Researcher: The target is a PfkB family carbohydrate kinase from Actinomycetes, possibly just one domain of it.

Target sequence: MAEGPPEGVHVVLDPGAAFADLPDDVRDAMLDRTTVWTSNQEEAEALCRTKTGGPSTMAEAAKRIARLLPSGAVAIVRDGPAGCAVCVDGVVTEVPGFPQKPVDTNGAGDAHTGVLCAEIARGADWVTACRRANIAGAIKVTRRGPATASTRAEIDAFEARA

Starting minibinder: MSDVKSVEVKYGDKPVFKIQIYGKNIVLTPFRAERFNKKKLKKLLKKIDKILEKIKKGKDLSEKDMEEIKKELVKILFKD

A model of the two together, with the target as the first chain:
């Protein structure tokens, strides 16, 4: 059964590289407010790291992050051209990416997050939202400069050719 | 889909914290929040809670509202 986002307000945490370095009680308070986590693999690994290391795959990372979040929260971990993994209620789905010849990878995460948010706002299920967000990231890396919003038409056109 | 409201707080040229609002979705990006003490960060979280309450009630945040939010975040993070 495809699962769509829960109704209501979503708090999406895009943690950044230093999130794991926040004071513990503040970090936990931010996690407690989170309904959707979206990060790259390195950011997820840093939060989950123990003395023996952290998760080595996006699927493992998404599952571990989800355990740190409130019940019902969704964890998404991106791994560049491999796409992303999304964990919903303990079930991890890998959503393949769209490898491109990159020009500039800056802003790919912002592009991904922007389309993800737009898709969940329109009621798309998580796998669909992640796939279209992966397309947004793929389009962005072929462009120079900061992230610009991909239009729905651009994403639709890319998807039709893929 | 292009109707995103955003506030970004910087220290010099470097972003410190960003809030983006996509309809009922709020995106939090704590770029360099680790540089601030716990008291400031807890005040920041309380302000975020108030923003969430407004969004839950269906309040539409204007560009002017976003400018006021930015001023408040700057006060929280860099003053006192």

Modeller: Every structure and outcome here comes from prediction, and none from measurement.

Researcher: The first step is F17V+K56F. The binder's strand residue Phe17 touches the target's Met30, and its helical Lys56 touches Val9. What happens?

Modeller: The pair is computed to be strongly unfavorable. Phe56 still meets Val9, but Val17 has no stable partner, probably being too short to reach Met30.

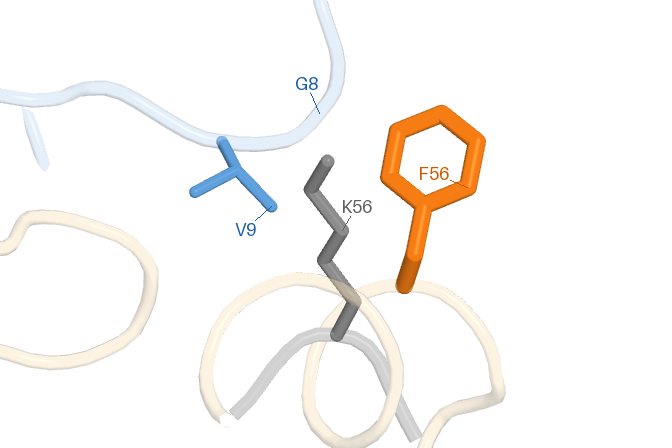
K56F beside target Gly8 and Val9, with the old side chain gray, the new one orange and target residues blue. In every panel, a dashed line is a polar contact in that particular model; a bond that most other predictions lack is treated as absent in the text.

Researcher: And K24I+L28K? The binder's Lys24 makes a backbone hydrogen bond to target His10. Leu28, on the binder's third strand, pairs backbones with target Val12 and Asp14 and rests against Val11.

Modeller: This is predicted to destabilize the complex severely, leaving no reliable binding geometry. Burying lysine's charge beside Val11 is a plausible cause.

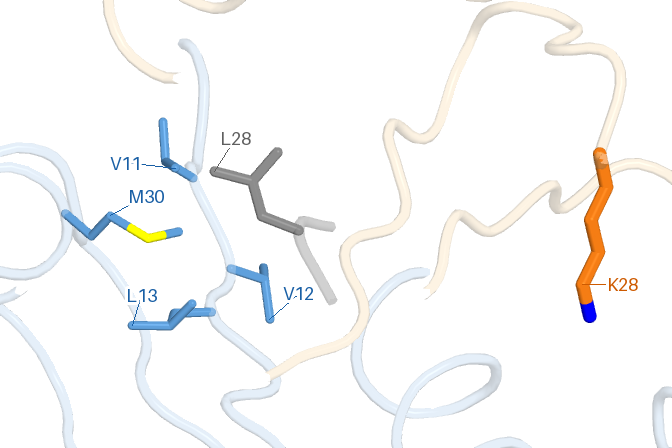
L28K, overlaid on the earlier pose, with target Val11, Val12, Leu13 and Met30.

Researcher: What about L28F+E34D? That is the same strand leucine, plus the binder's loop residue Glu34, which touches target Ala18, Asp21 and Leu22.

Modeller: The computed effect is about neutral, so the starting design stays. Phe28 preserves the pairing and the Val11 contact, while Asp34 reaches only Ala18. Position 28 seems to accept a larger hydrophobic group.

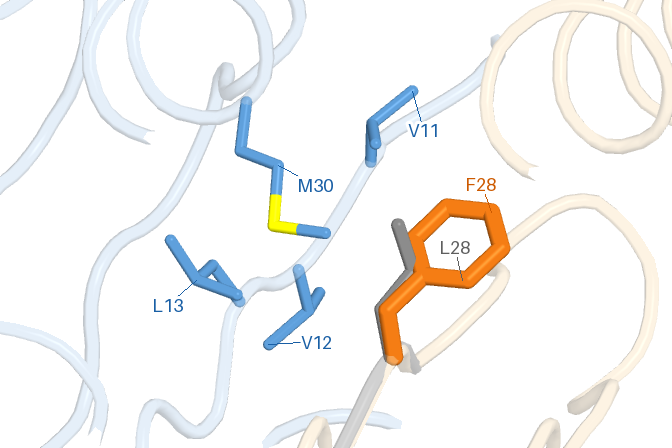
L28F with target Val11, Val12, Leu13 and Met30.

Researcher: Next is Y22F+A33G. The binder's Tyr22, on its second strand, lies against target Gly114 and Cys117, and its loop Ala33 grazes Leu22.

Modeller: The result is computed to be highly unfavorable. Both positions keep their partners, so their contacts don't explain it. Losing the hydroxyl or loosening the loop with glycine might.

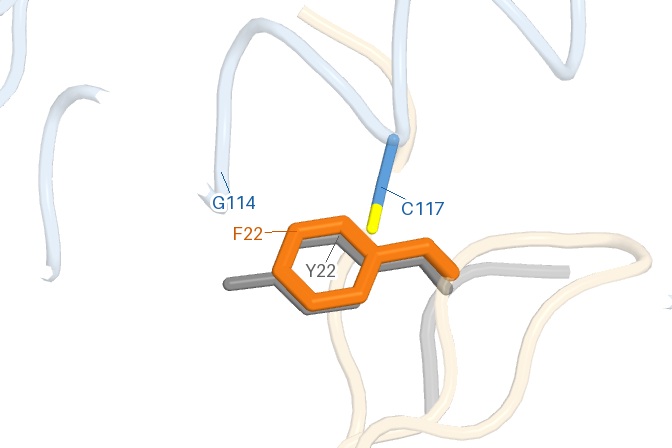
Y22F with target Gly114 and Cys117.

Researcher: How does K38N+L45R fare? On the binder's helix, Lys38 touches target Pro23 and forms a salt bridge with Asp25, while Leu45 meets Met30 and Arg33.

Modeller: A large destabilization is predicted. Asn38 offers Asp25 only a hydrogen bond, and the bridge from binder Lys42 to Asp25 disappears. Arg45 bridges to target Asp32 but crowds the positive Arg33, so poorer charge matching is a likely factor.

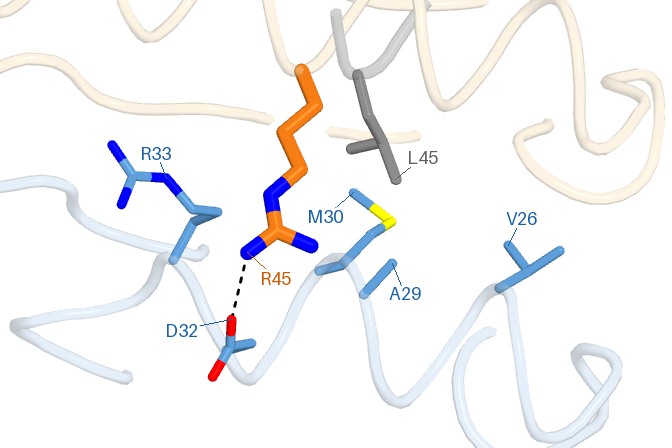
L45R with target Val26, Ala29, Met30, Asp32 and Arg33.

Researcher: Then K24R+K56T, replacing the binder lysines that meet the target's His10 backbone and Val9, respectively?

Modeller: Those swaps are computed to be very unfavorable. Arg24 touches target Val9 instead of bonding to His10, and Thr56 shifts to Pro6. Binder Lys42 also loses its bridge to Asp25, suggesting that the disturbance spreads.

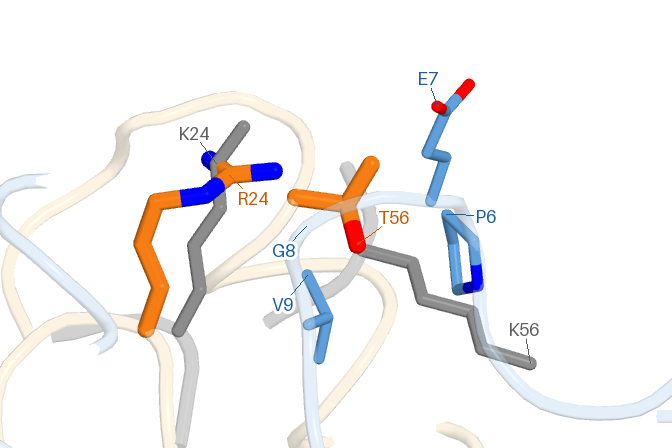
K24R and K56T with target Pro6, Glu7, Gly8 and Val9.

Researcher: Consider T29K+I55L. The binder's Thr29, on the third strand, touches target Asp14, and its helical Ile55 touches Val9.

Modeller: Together they are predicted to stabilize the complex, and this becomes the running best. Lys29 forms salt bridges with target Asp14 and Asp110, while Leu55 keeps the Val9 contact. A positive charge between two acids is the likely benefit, though neither swap appears alone.

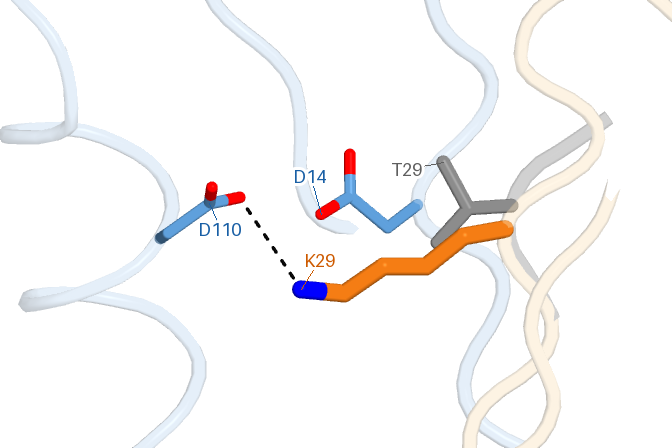
T29K with target Asp14 and Asp110.

Researcher: On that background, what does F17Y+L55A do? The binder's Phe17 contacts target Met30, and Leu55 contacts Val9.

Modeller: It is computed to be strongly unfavorable, and the binder's placement becomes uncertain. Alanine may leave a gap at Val9, and tyrosine may push a hydroxyl into nonpolar surroundings.

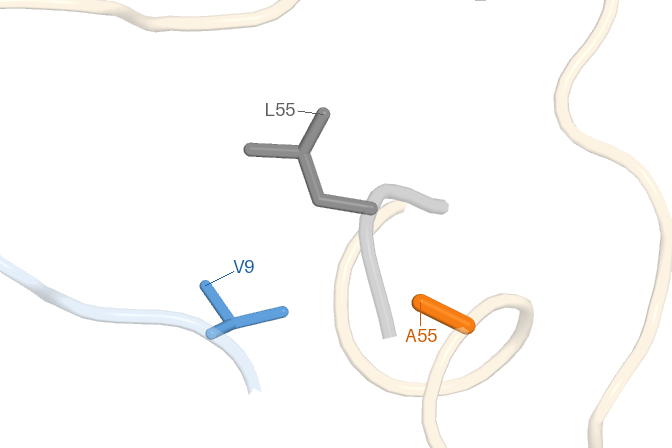
L55A, overlaid on the earlier pose, with target Val9.

Researcher: And N25S+K56R? The binder's strand residue Asn25 touches target His10 and hydrogen-bonds to its backbone, while Lys56 sits against Val9.

Modeller: The prediction is that they destabilize the complex. Ser25 trades His10 for target Cys117, and Arg56 moves to Pro6. Serine may be too small to fill its site.

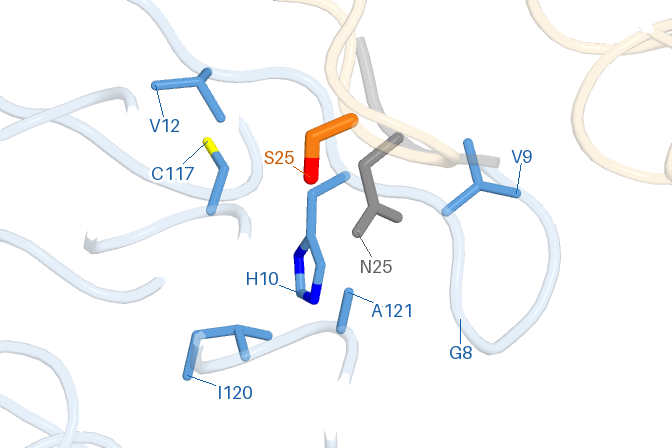
N25S with target Val9, His10, Val12, Cys117, Ile120 and Ala121.

Researcher: What of K38L+D80S? The binder's Lys38 bridges to target Asp25, and its terminal Asp80 has no lasting partner.

Modeller: That combination is computed to be unfavorable. Ser80 stays unengaged, and Leu38 touches Asp25 but cannot complement its charge. As with asparagine here, the missing salt bridge probably matters.

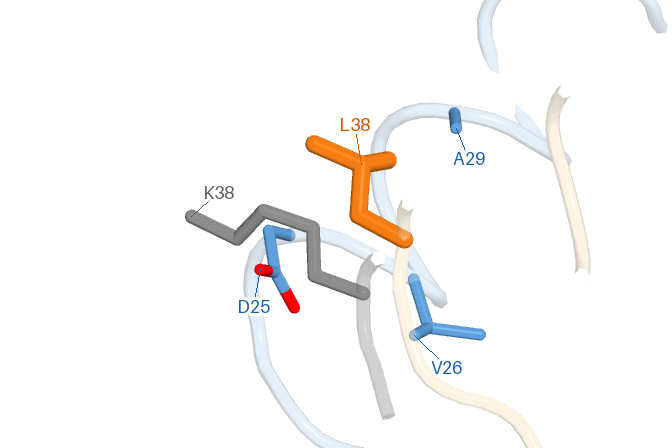
K38L, with the old binder overlaid on the new pose, beside target Asp25, Val26 and Ala29.

Researcher: Now L28F+L45E. The binder's Leu28 lies on target Val11 within the strand pairing, and Leu45 lies on Arg33.

Modeller: The complex is predicted to be destabilized. Phe28 keeps its contacts, and Glu45 even gains a salt bridge to Arg33. Since Phe28 is tolerated in an earlier pair, suspicion falls on Glu45: leucine's nonpolar bulk may be worth more than the bridge.

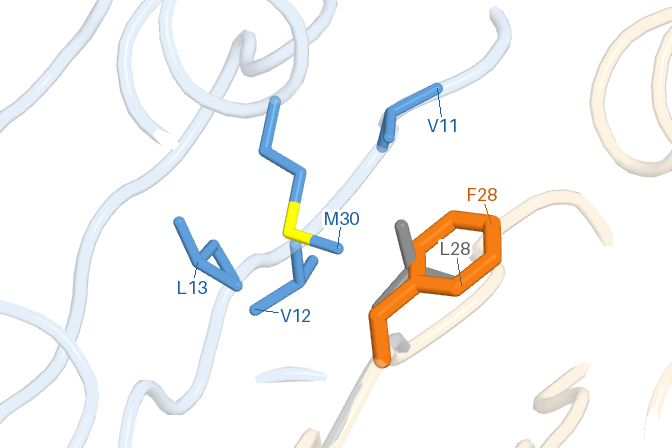
L28F with target Val11, Val12, Leu13 and Met30.

Researcher: How about Y22F+L41F? The binder's Tyr22 meets target Gly114 and Cys117, and its helical Leu41 meets Pro23 and Val26.

Modeller: This step is computed to be unfavorable. Phe22 holds the same contacts, Phe41 shifts to Val26 and Met30, and binder Lys29 loses its bridge to Asp14. The bulkier ring at 41 may nudge the interface, although Y22F also features in an earlier loss.

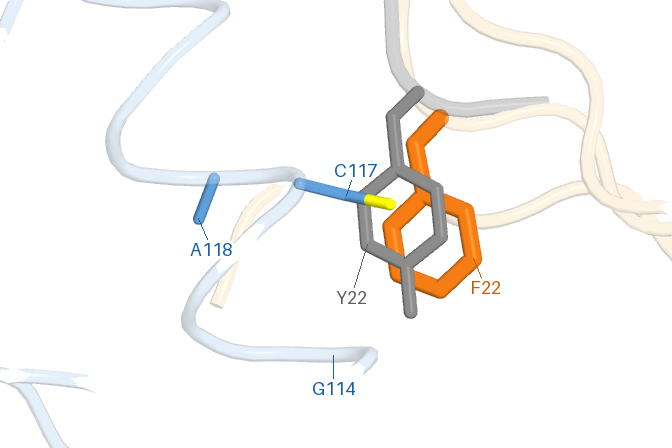
Y22F with target Gly114, Cys117 and Ala118.

Researcher: Take I26A+L28K. Both binder residues flank target Val11, with Ile26 bonding to the backbone of His10 and Val12, and Leu28 to that of Val12 and Asp14.

Modeller: Severe destabilization is predicted, with no trustworthy arrangement of the chains. Both designs carrying Lys28 end this way, which suggests that this face of the strand must stay hydrophobic.

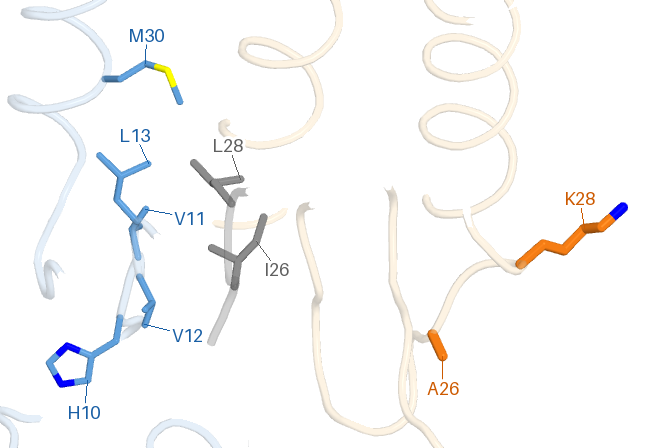
I26A and L28K, overlaid on the earlier pose, with target His10, Val11, Val12, Leu13 and Met30.

Researcher: And Y22D+L28V, removing the binder's ring from target Gly114 and Cys117 and shortening its leucine at Val11?

Modeller: These are computed to be unfavorable. Asp22 only brushes Cys117 and Ala118. Val28 keeps the backbone pairing but touches target Leu13 rather than Val11. Both probably cover less nonpolar surface.

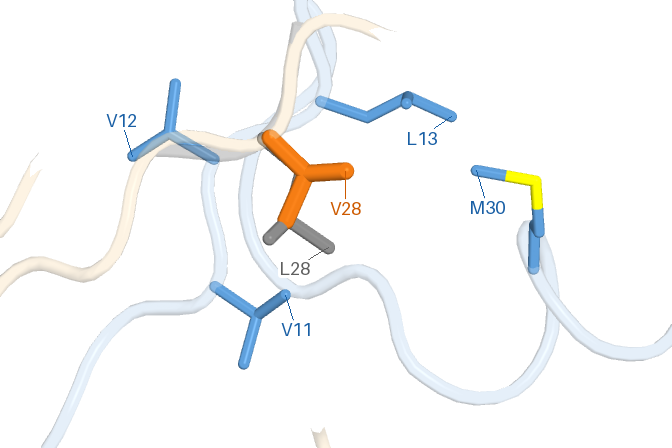
L28V with target Val11, Val12, Leu13 and Met30.

Researcher: What follows from A33V+L41E? The binder's Ala33 skims target Leu22, and Leu41 rests on Pro23 and Val26.

Modeller: They are predicted to destabilize the complex greatly. Val33 makes fuller contact with Leu22, and Glu41 keeps leucine's partners. That puts an acid on a nonpolar patch near target Asp25, which is probably costly.

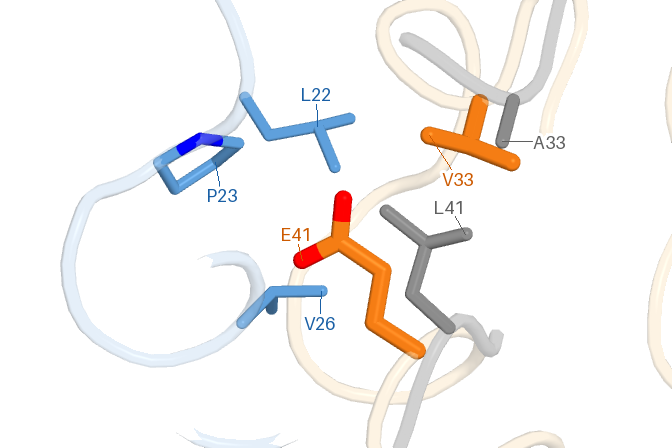
A33V and L41E with target Leu22, Pro23 and Val26.

Researcher: Next, I26K+V27W. In the binder's paired strand, Ile26 touches target Val11, while Val27 touches Val12 and Cys117.

Modeller: The outcome is computed to be strongly unfavorable, without a dependable docked structure. Lysine would bury a charge, and tryptophan may not fit valine's space. Either could disrupt the pairing.

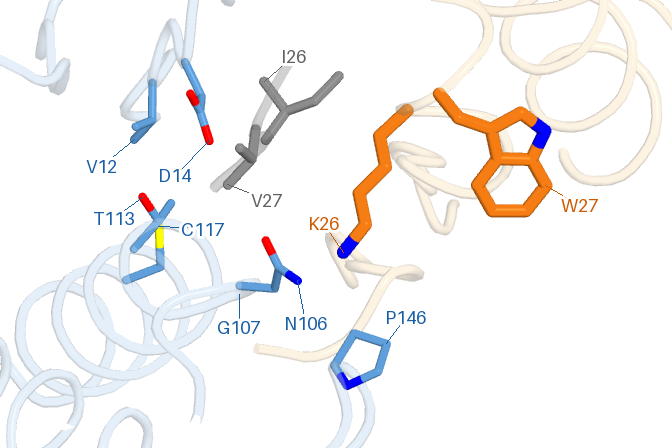
I26K and V27W, overlaid on the earlier pose, with target Val12, Asp14, Thr113 and Cys117.

Researcher: And N25V+L52I? The binder's Asn25 touches and hydrogen-bonds to target His10, and its helical Leu52 touches Val11.

Modeller: This pair is predicted to stabilize the complex and becomes the running best. Val25 nestles among target His10, Cys117, Ile120 and Ala121, while Ile52 keeps Val11. Binder Lys24 regains its backbone bond to His10. Valine suits both a strand and a largely nonpolar pocket, which may explain the gain, though Ile52 could contribute.

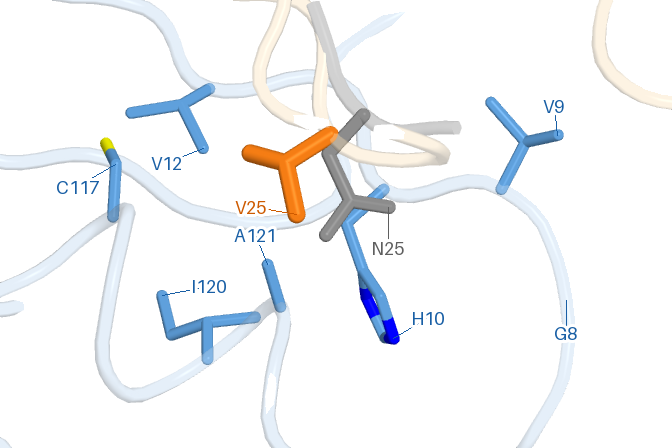
N25V with target Val9, His10, Val12, Cys117, Ile120 and Ala121.

Researcher: Which design is best overall?

Modeller: The one carrying N25V+T29K+L52I+I55L. Its interface is confidently modelled and computed to be far more favorable than the starting one.

Final sequence: MSDVKSVEVKYGDKPVFKIQIYGKVIVLKPFRAERFNKKKLKKLLKKIDKIIEKLKKGKDLSEKDMEEIKKELVKILFKD

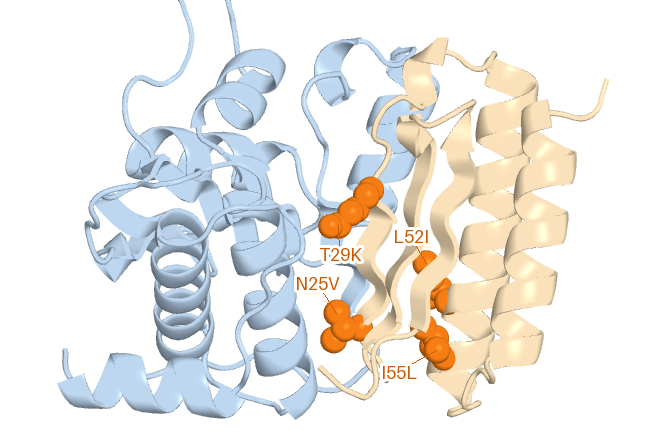
The final complex, with the target pale blue, the binder pale orange and the changed side chains as orange spheres.

Researcher: What does this target want from a binder?

Modeller: With the caveat that all swaps come in pairs, the predictions favor a binder strand that pairs with the backbone of target His10, Val12 and Asp14. Its side chains should be hydrophobic: valine at 25 and 27 toward target Cys117, and Ile26 and Leu28 against Val11. Lys29 then reaches the target's Asp14 and Asp110.

Around that strand, they favor binder Phe17 on Met30, Tyr22 on Cys117, and aliphatic residues at 41, 45, 52 and 55 covering target Val26, Met30, Val11 and Val9. Binder Lys38 and Lys42 complement Asp25, and Asp49 complements Arg33. They disfavor charges at binder positions 26, 28, 41 and 45, shrinking the hydrophobic anchors, and giving up the positive charge at 38.